# Fitting a minibinder to an archaeal peroxiredoxin

The surface this binder covers, on a thioredoxin-dependent peroxiredoxin from Archaea, consists of a helix and the loops and strands around it. Exposed aromatic rings lie among acidic and basic side chains, so greasy and charged patches sit close together.

The target sequence: MKIVRQSRDNYFQTRIRHTNMVQVGDTAPDFTLTGTQGDEVREFSLSAFAAGRPAMLVFYVYDFSPVCADQMCELNDMEMLTFNDEIAVLGISPDGPYSHQQFIDRNNLSYPLLTDEEKQVYDQYEMLEETTAGKRNQKRGIVLLDADRTVRYRWVADDNWASWDMEPLNEAYEISQELGSPNK

The starting binder, 64 residues long: MEFLSLEEAKRLSDDPAEFERFAREVFEERRERGAFAGMPDYTFEDFVRIYALDLLWELRRRAA

Co-folded model of the target and the binder:
């Protein structure tokens, strides 16, 4: 399966490194970032916001990039139909909180957007790539965490600007349903 | 939501020339990365109207 090949390739490359913090089975780092859910700008802690729920972290490049807008709108449609507040969803980009407010308002997004301008959380979650000029640029990606902050799914885009593909989101969703089963 | 023109944002900044340099650097970096693909008529002025408050916030944060 071609899309599984992409996920496996990214996973395999990450597993080559001796000490990874964000491989499937690892406990992912906690963090606190400035962000918004469309209202006041405030701080969001991953662990406090998740509040014992599984968490889906969706890393994207910029609020108003068309590919990223497609991704975040498709995620929003899935959350409204499928998650029903059983899974904490957080979007992360380097954009400031005022751009996030506008992006939420224009697209009716129902989940918070967090600001990682310095790309510290991108780095902690290995969502950066180094260009030939030595710059460290953010990647689109998905990380699904269970209630203990253990990584259950990880996907990193090969090309940030390729057309949006639903398969990584669908894969994360399927696994998240498994995480919800034990408490029913 | 209140959009700010470039001139309005410069009036709110502590250093108008620094604000414009910073805004242009961020705009060009994003353009070079392909962030505006599919928006061929998107201008620097459009960028500033959307991002002015973020740019002001970021500059003040860096100065602190």
């Amino acid at each position: 399966m071609k899309i599984v090949r992409q996920s496996r390739d990214n996973y395999f490359q990450t597993r080559i490194r001796h000490t990874n913090m964000v491989q499937v089975g690892d406990t992912a780092p906690d963090f606190t970032l400035t962000g918004t859910q469309g209202d006041e700008v405030r701080e969001f802690s991953l662990s406090a916001f998740a509040a014992g729920r599984p968490a889906m972290l969706v890393f994207y490049v910029y609020d108003f990039s068309p590919v990223c807008a497609d991704q975040m709108c498709e995620l929003n449609d899935m959350e409204m139909l499928t998650f029903n507040d059983e899974i904490a969803v957080l979007g992360i980009s380097p954009d400031g909180p005022y751009s996030h407010q506008q992006f939420i308002d224009r697209n009716n997004l129902s989940y918070p957007l967090l600001t990682d301008e310095e790309k510290q959380v991108y780095d902690q979650y290995e969502m950066l790539e180094e260009t030939t000029a030595g710059k460290r640029n953010q990647k689109r990606g998905i990380v699904l965490l269970d209630a203990d902050r253990t990584v259950r799914y990880r996907w990193v885009a090969d090309d940030n600007w390729a057309s949006w593909d639903m398969e990584p989101l669908n894969e994360a969703y399927e696994i998240s349903q498994e995480l919800g089963s034990p408490n029913k | 939501m209140e959009f700010l023109s470039l001139e309005e944002a410069k009036r709110l900044s502590d250093d108008p020339a620094e604000f414009e340099r910073f805004a242009r650097e961020v705009f060009e970096e994003r353009r070079e990365r392909g962030a505006f693909a599919g928006m061929p008529d998107y201008t620097f002025e459009d960028f500033v109207r959307i991002y002015a408050l973020d740019l002001l916030w970021e500059l003040r944060r860096r100065a602190a």

At the outset, the binder's third helix lies against the target helix carrying Tyr98 and Ser99, while its second helix meets the target loop carrying Tyr62. All structures and outcomes here are computed, and none has been tested experimentally. Substitutions are always in the binder, and each design is compared with the baseline, the best design up to that point.

## 1. What do F3E and R49K do?

Prediction: The pair is computed to be favorable, and both substitutions enter the baseline. The binder's loop residue Phe3 rests against target Arg106, whereas Glu3 forms a salt bridge with it, plausibly a better use of an exposed positive charge. In helix 3, Arg49 has no steady contact, and Lys49 only grazes target Gln102.

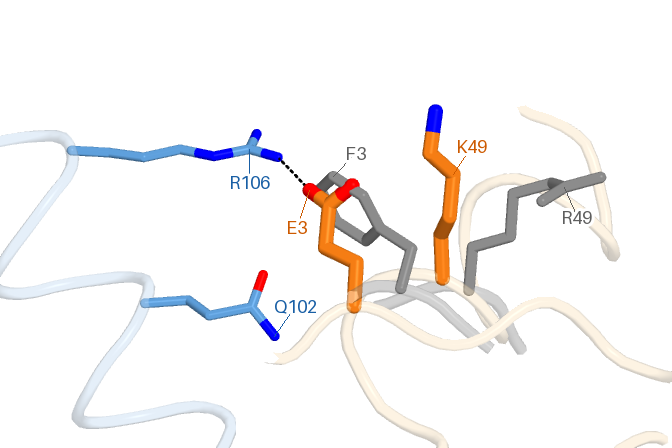
F3E and R49K beside target Gln102 and Arg106, with old side chains gray, new ones orange and target residues blue. Throughout, dashed lines are the polar contacts of just the one model drawn; the text follows the consensus of the predictions, so the two can differ.

## 2. How do R33A, I50E and R62L fare?

Prediction: Binding is predicted to weaken greatly, and the baseline stays. In the baseline, binder Arg33 hydrogen-bonds to target Tyr62 and Gln138, Ile50 lies against target Phe64, and Arg62 pairs with target Glu117. The substitutions remove two arginines and put a charge at a greasy contact. No reliable pose emerges, so the blame cannot be divided.

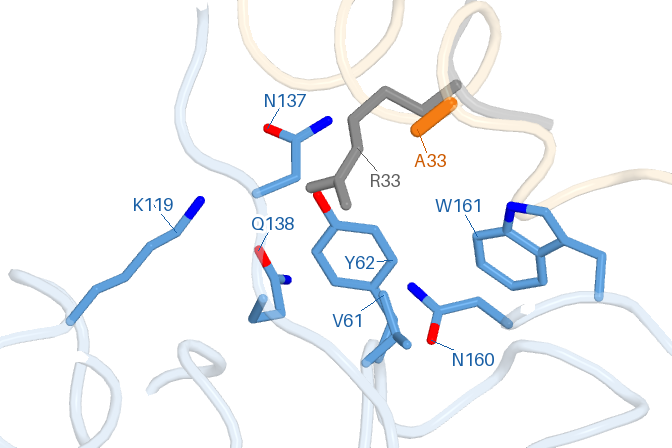
R33A among target Tyr62, Asn137, Gln138 and Trp161.

## 3. What follows from K49Y and Y51N?

Prediction: This design badly underperforms in silico. Binder position 49 skims target Gln102 either way. Tyr51, also in helix 3, packs against and hydrogen-bonds to target Asp95 and Ser99, while the shorter Asn51 hardly reaches Ser99. Binder Asp54 and Trp57 lose contacts too, suggesting that the tyrosine helps seat the helix.

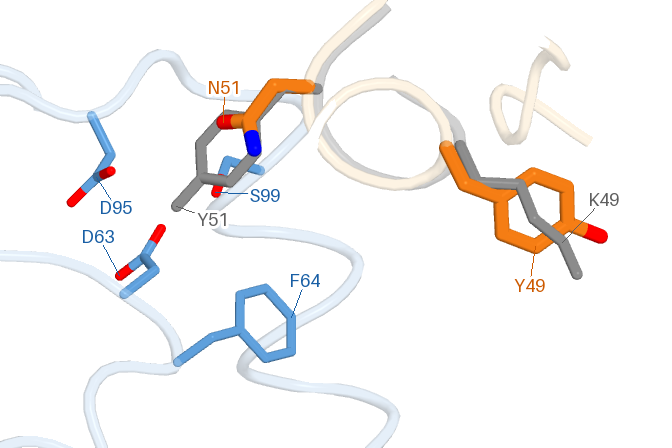
Y51N and K49Y with target Phe64, Asp95 and Ser99.

## 4. What happens with A37I and W57Y?

Prediction: Predicted affinity is lower, and neither substitution is kept. In a binder loop, Ala37 brushes target Pro66, and Ile37 finds a contact with target Trp161. In helix 3, however, Trp57 covers target Pro97, Tyr98 and Thr115, while Tyr57 holds no steady contact. The smaller ring probably cannot span this patch.

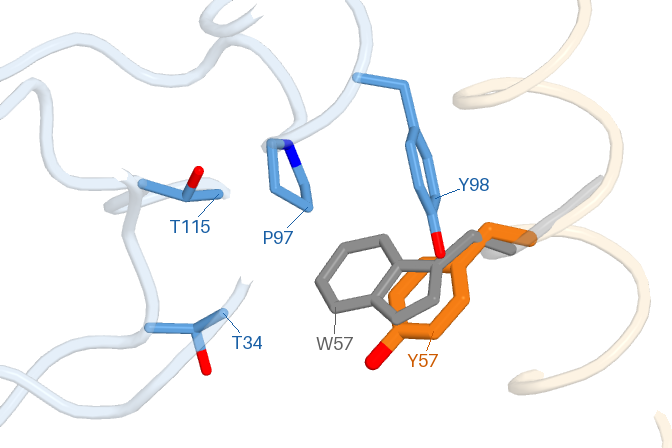
W57Y near target Thr34, Pro97, Tyr98 and Thr115.

## 5. What comes of E2R, K49R and E58R?

Prediction: Together they are predicted to strengthen binding, and all three carry forward. Glu58 in binder helix 3 sits against target Glu117, acid beside acid. Arg58 keeps the packing without that repulsion, a likely contribution, though not an isolated one. Binder position 2 loses a faint touch on target Gln102, and the restored Arg49 keeps one.

The pose also shifts. Binder Glu3 now pairs with target Lys119, Met1 meets target Tyr62, and Phe36 meets target Phe64. Binder Arg33 gives up its hydrogen bond to Tyr62 but escapes the like charge of Lys119.

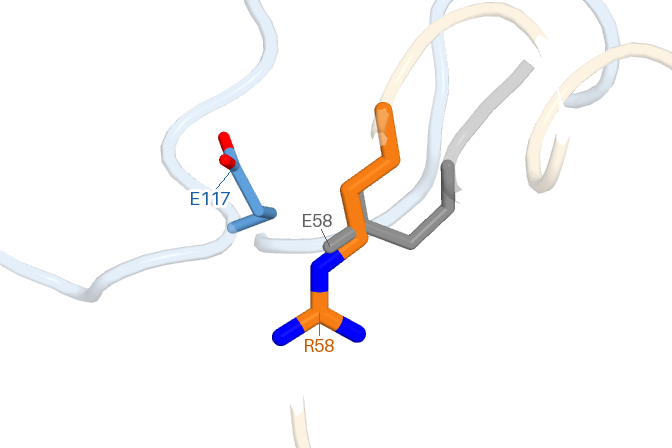
E58R next to target Glu117.

## 6. How does the binder respond to G34F and D54N?

Prediction: The calculation strongly disfavors the pair and cannot place the binder confidently. The binder's loop residue Gly34 scarcely touches target Pro66, but Asp54 in helix 3 hydrogen-bonds to the backbone of target Tyr98 and Ser99. These lie in a helix's first turn, where free backbone NH groups welcome a negative charge. Neutral asparagine may cap them poorly, although losing the flexible glycine could also matter.

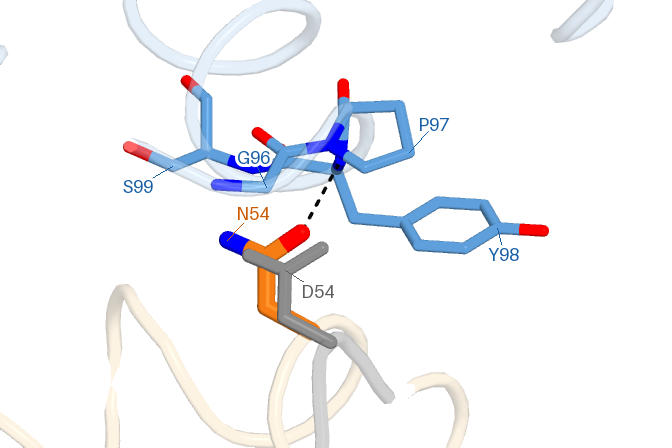
D54N with target Gly96, Pro97, Tyr98 and Ser99.

## 7. What is the effect of E3F and R33M?

Prediction: Predicted affinity is essentially unchanged, so the baseline stands. Binder Phe3 trades the salt bridge with target Lys119 for packing against target Tyr62, Pro94 and Asp95. In helix 2, Met33 settles on target Trp161, which Arg33 only skims. Binder Arg58 also gains a salt bridge with target Glu118. Gains and losses appear to cancel.

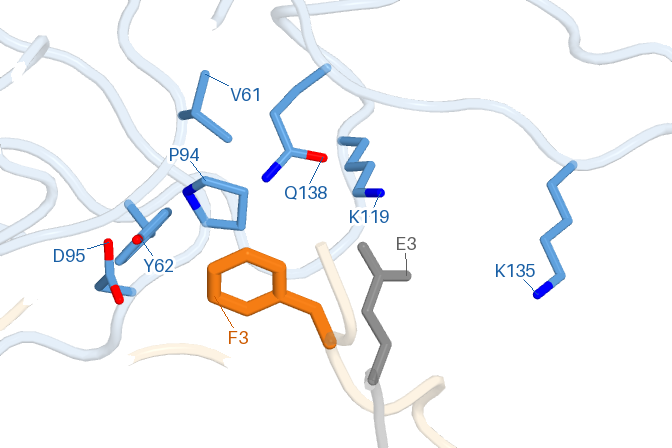
E3F among target Tyr62, Pro94, Asp95 and Lys119.

## 8. Where do R30Y and W57L lead?

Prediction: They are computed to be highly unfavorable, leaving no dependable pose. In the baseline, Arg30 of binder helix 2 leans on target Tyr62 and pairs with target Asp95, while Trp57 covers target Thr34, Pro97 and Thr115. Tyrosine lacks the charge and leucine the broad flat face, so either loss could contribute.

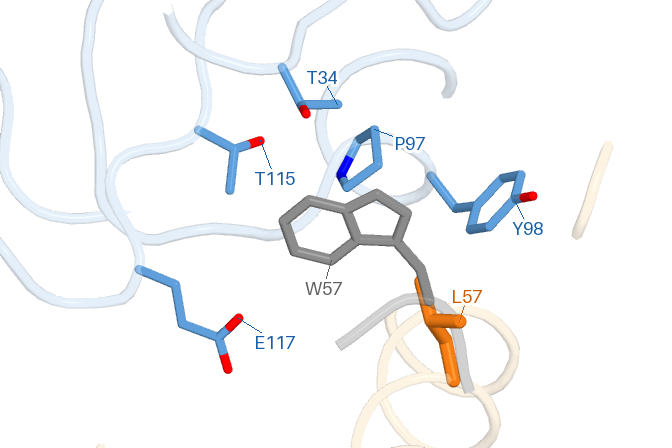
W57L beside target Thr34, Pro97 and Thr115.

## 9. What about E3W and D54W?

Prediction: Modelled binding is far weaker, with no trustworthy placement. Tryptophan can reproduce neither the salt bridge from binder Glu3 to target Lys119 nor the grip of binder Asp54 on the target backbone. Since design 7 tolerates an aromatic residue at position 3, the bulky ring at 54 is the likelier cause.

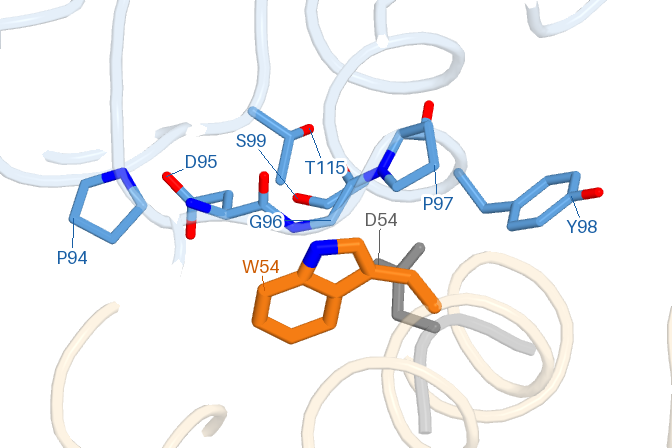
D54W laid onto the baseline pose, with target Gly96, Tyr98 and Ser99.

## 10. How do R33E and L53I compare with the baseline?

Prediction: The design underperforms in silico and is set aside. Binder Glu33 makes firmer contacts than Arg33, hydrogen-bonding to target Tyr62 and pairing with target Lys135. In helix 3, Ile53 touches target Tyr98 as Leu53 does. But the pose shifts, and binder Met1, Glu3 and Phe36 lose the contacts gained in design 5. Isoleucine branches next to the backbone, which may suit this helical site less well.

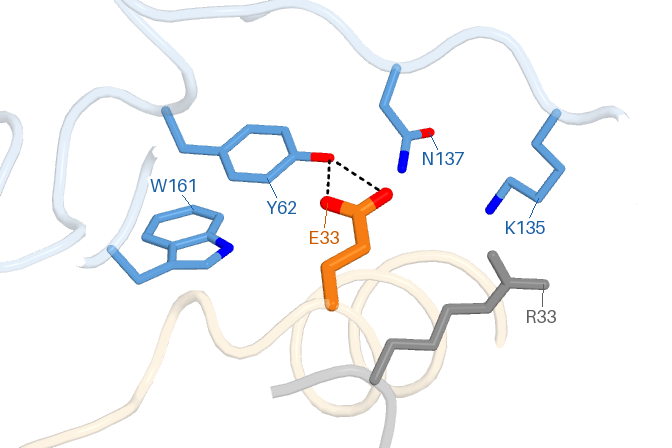
R33E with target Tyr62, Lys135 and Trp161, the old binder laid onto the new pose.

## 11. What do R33M and L53V bring?

Prediction: Predicted affinity is much lower. Binder Met33 packs more widely than Arg33, reaching target Tyr62, Asn137, Gln138 and Trp161, and Val53 still meets target Tyr98. Yet the pose moves again, shedding the same contacts as in design 10. R33M is tolerated in design 7, so suspicion falls on valine, which branches as isoleucine does.

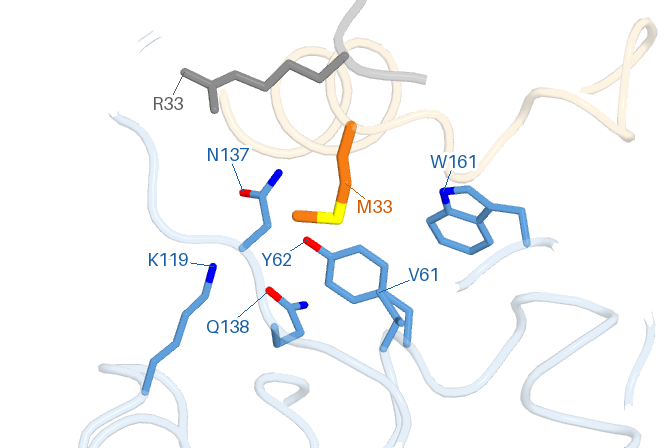
R33M with target Tyr62, Asn137, Gln138 and Trp161, the old binder laid onto the new pose.

## 12. What if R30Y is paired with D54W?

Prediction: The combination is heavily disfavored by the calculation, which finds no convincing pose. It removes both the salt bridge from binder Arg30 to target Asp95 and the binder carboxylate that caps the target helix. Large rings are presumably poor replacements at these neighboring polar sites.

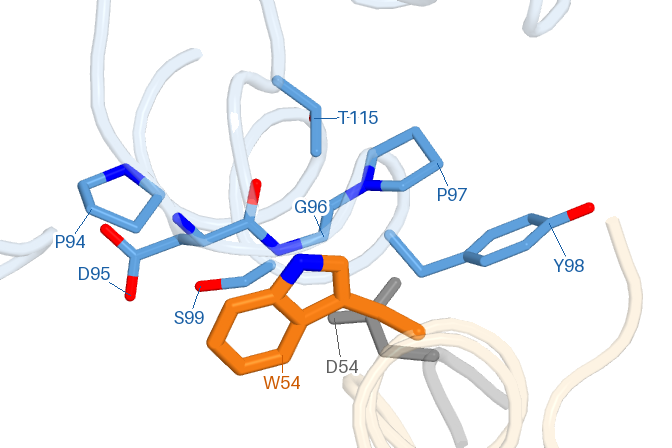
D54W overlaid on the baseline pose, near target Asp95, Tyr98 and Ser99.

## 13. How do R30M, R33I and L53M play out?

Prediction: The design performs about level with the baseline in silico and is not adopted. Binder Met30 leaves target Tyr62 and Asp95 for target Phe64, while Ile33 takes up packing against Tyr62. The salt bridge of binder Arg30 thus seems dispensable in this setting. Met53 maintains the contact with target Tyr98 and, like leucine, has no branch next to the backbone.

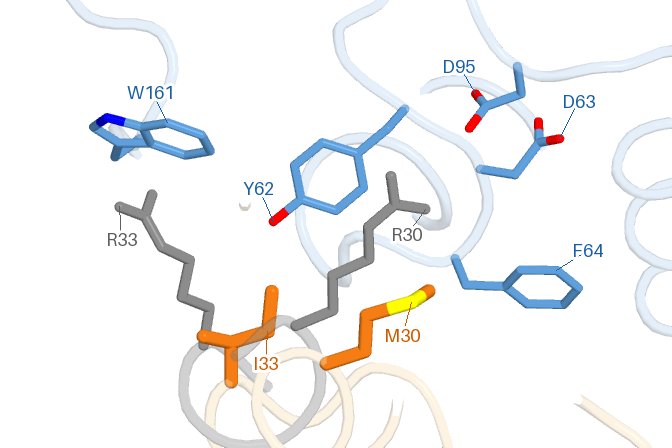
R30M and R33I with target Tyr62, Phe64 and Asp95.

## 14. What results from Y42F and D54Q?

Prediction: Binding is predicted to weaken sharply, and the pose becomes uncertain. The binder's loop residue Tyr42, which rests on target Arg106, loses only a hydroxyl. Gln54 is both longer than aspartate and uncharged, so a poor match to the backbone of target Tyr98 and Ser99 is the more plausible explanation.

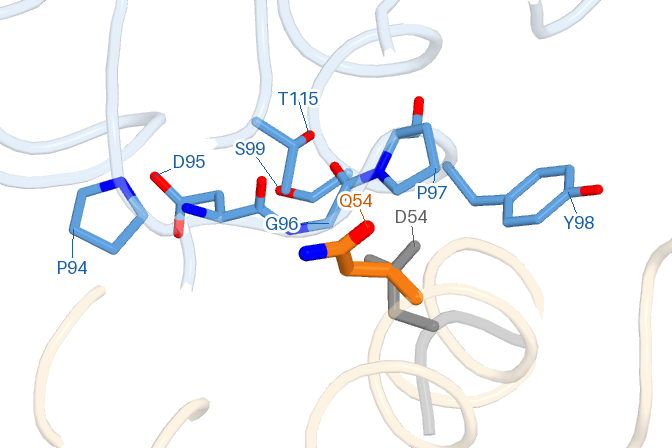
D54Q laid onto the baseline pose, beside target Gly96, Tyr98 and Ser99.

## 15. What do I50E and L53P do in helix 3?

Prediction: The pair is computed to be very unfavorable. Binder Ile50 nestles against target Tyr98, Ser99 and Gln102. In a shifted pose, Glu50 instead touches target Phe64 and pairs with target Arg106. Pro53 retains little of leucine's contact with target Tyr98 and, lacking a backbone NH, probably distorts the helix. Binder Met1, Glu3 and Phe36 again lose their partners.

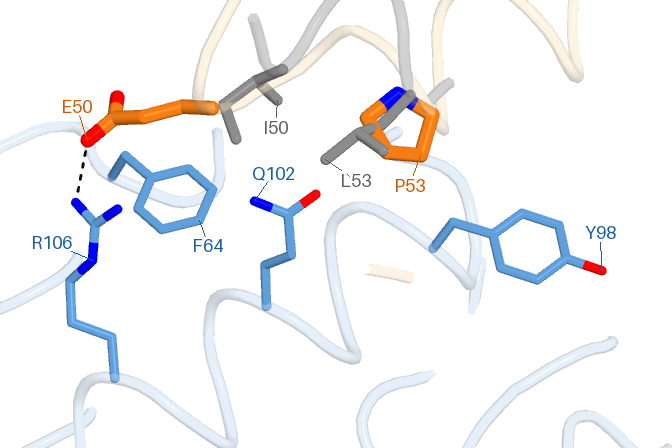
I50E and L53P with target Phe64, Tyr98, Gln102 and Arg106, the old binder laid onto the new pose.

## 16. What happens when R33E comes with F44L?

Prediction: This design outperforms the baseline in silico and replaces it. Binder Glu33 hydrogen-bonds to target Tyr62, which Arg33 merely brushes. Position 44 in helix 3 has no steady target contact before or after, but nearby Tyr42 gains packing against target Phe64 and Gln102, so Leu44 may act indirectly. The contrast with design 10 suggests that L53I is the burden there, though R33E is never tested alone.

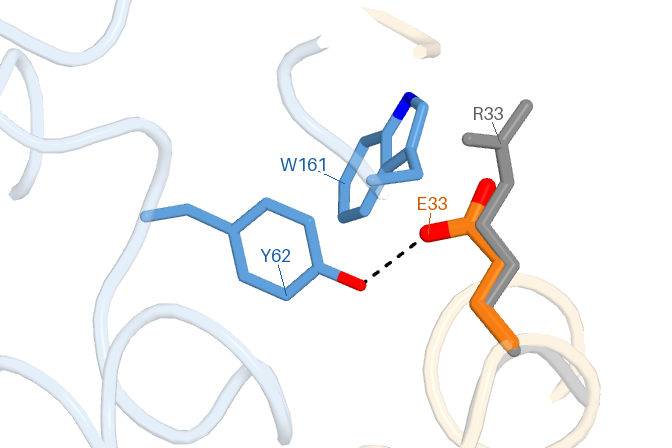
R33E beside target Tyr62 and Trp161.

## 17. How do F36I and W57F affect the interface?

Prediction: Computed affinity falls steeply. The binder's loop residue Phe36 packs against target Phe64 and shares a backbone hydrogen bond with it, whereas Ile36 hardly touches that loop. Binder Phe57 keeps target Thr34, Pro97 and Tyr98 and adds Val41, but loses tryptophan's reach to Thr115 and Glu117. Both substitutions probably cost something.

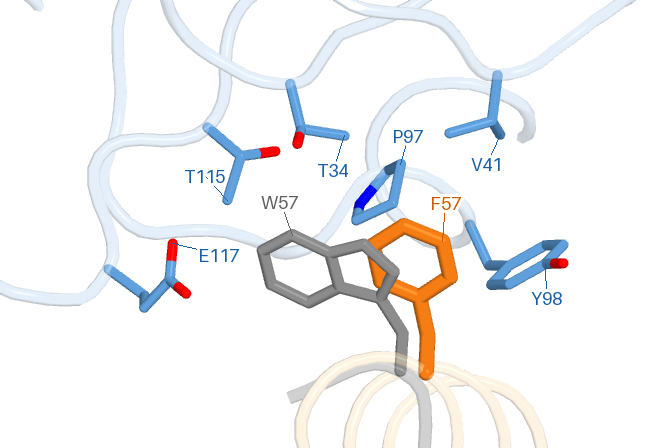
W57F among target Thr34, Val41, Pro97, Tyr98, Thr115 and Glu117.

## 18. What is the outcome of E3Q, A35M and D54Y?

Prediction: The trio is strongly disfavored by the calculation, and no credible pose remains. Binder Gln3 lacks the charge that pairs with target Lys119, and Met35 adds bulk where a loop alanine meets target Tyr62. Tyr54 removes the carboxylate that caps the target helix, likely the greatest loss given the other designs altered there.

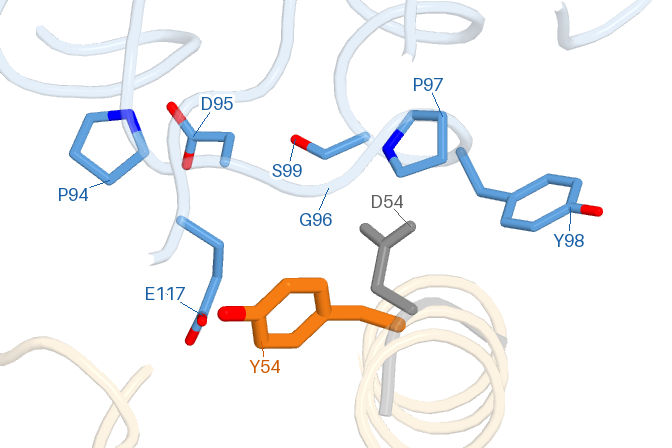
D54Y overlaid on the baseline pose, with target Gly96, Tyr98 and Ser99.

## The best design and what the target wants

Design 16 is the overall best, with predicted binding far stronger than at the start. It carries E2R, F3E, R33E, F44L and E58R, position 49 having returned to arginine.

Its sequence: MRELSLEEAKRLSDDPAEFERFAREVFEERREEGAFAGMPDYTLEDFVRIYALDLLWRLRRRAA

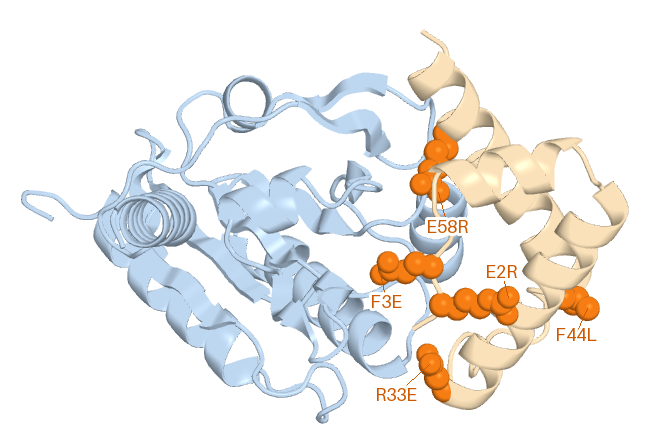
The whole final complex, with the target pale blue, the binder pale orange and side chains that differ from the start as orange spheres.

The predictions favor a binder anchored by helix 3, with aspartate at 54 to cap the target helix at Tyr98 and Ser99, and tryptophan at 57 to span target Pro97 and Thr115. Every design that replaces either does worse, though always alongside other substitutions. They also favor keeping binder Tyr51, a hydrophobic Ile50, and leucine or perhaps methionine at 53 against target Tyr98.

Around that core, the favored binder sets Phe36 and Tyr42 against target Phe64 and offers target Tyr62 a hydrogen bond from Glu33. Its charges complement the surface: Glu3 pairs with target Lys119, Asp41 and Asp46 with target Arg106, Arg30 with target Asp95, and Arg62 with target Glu118. Binder positions 3 and 33 accept quite varied side chains.

The calculations argue against an acid at binder position 58 beside target Glu117, a smaller side chain at 57, a neutral or bulky one at 54, and isoleucine, valine or proline at 53. In these models, a new salt bridge or extra packing does not make up for disturbing that core.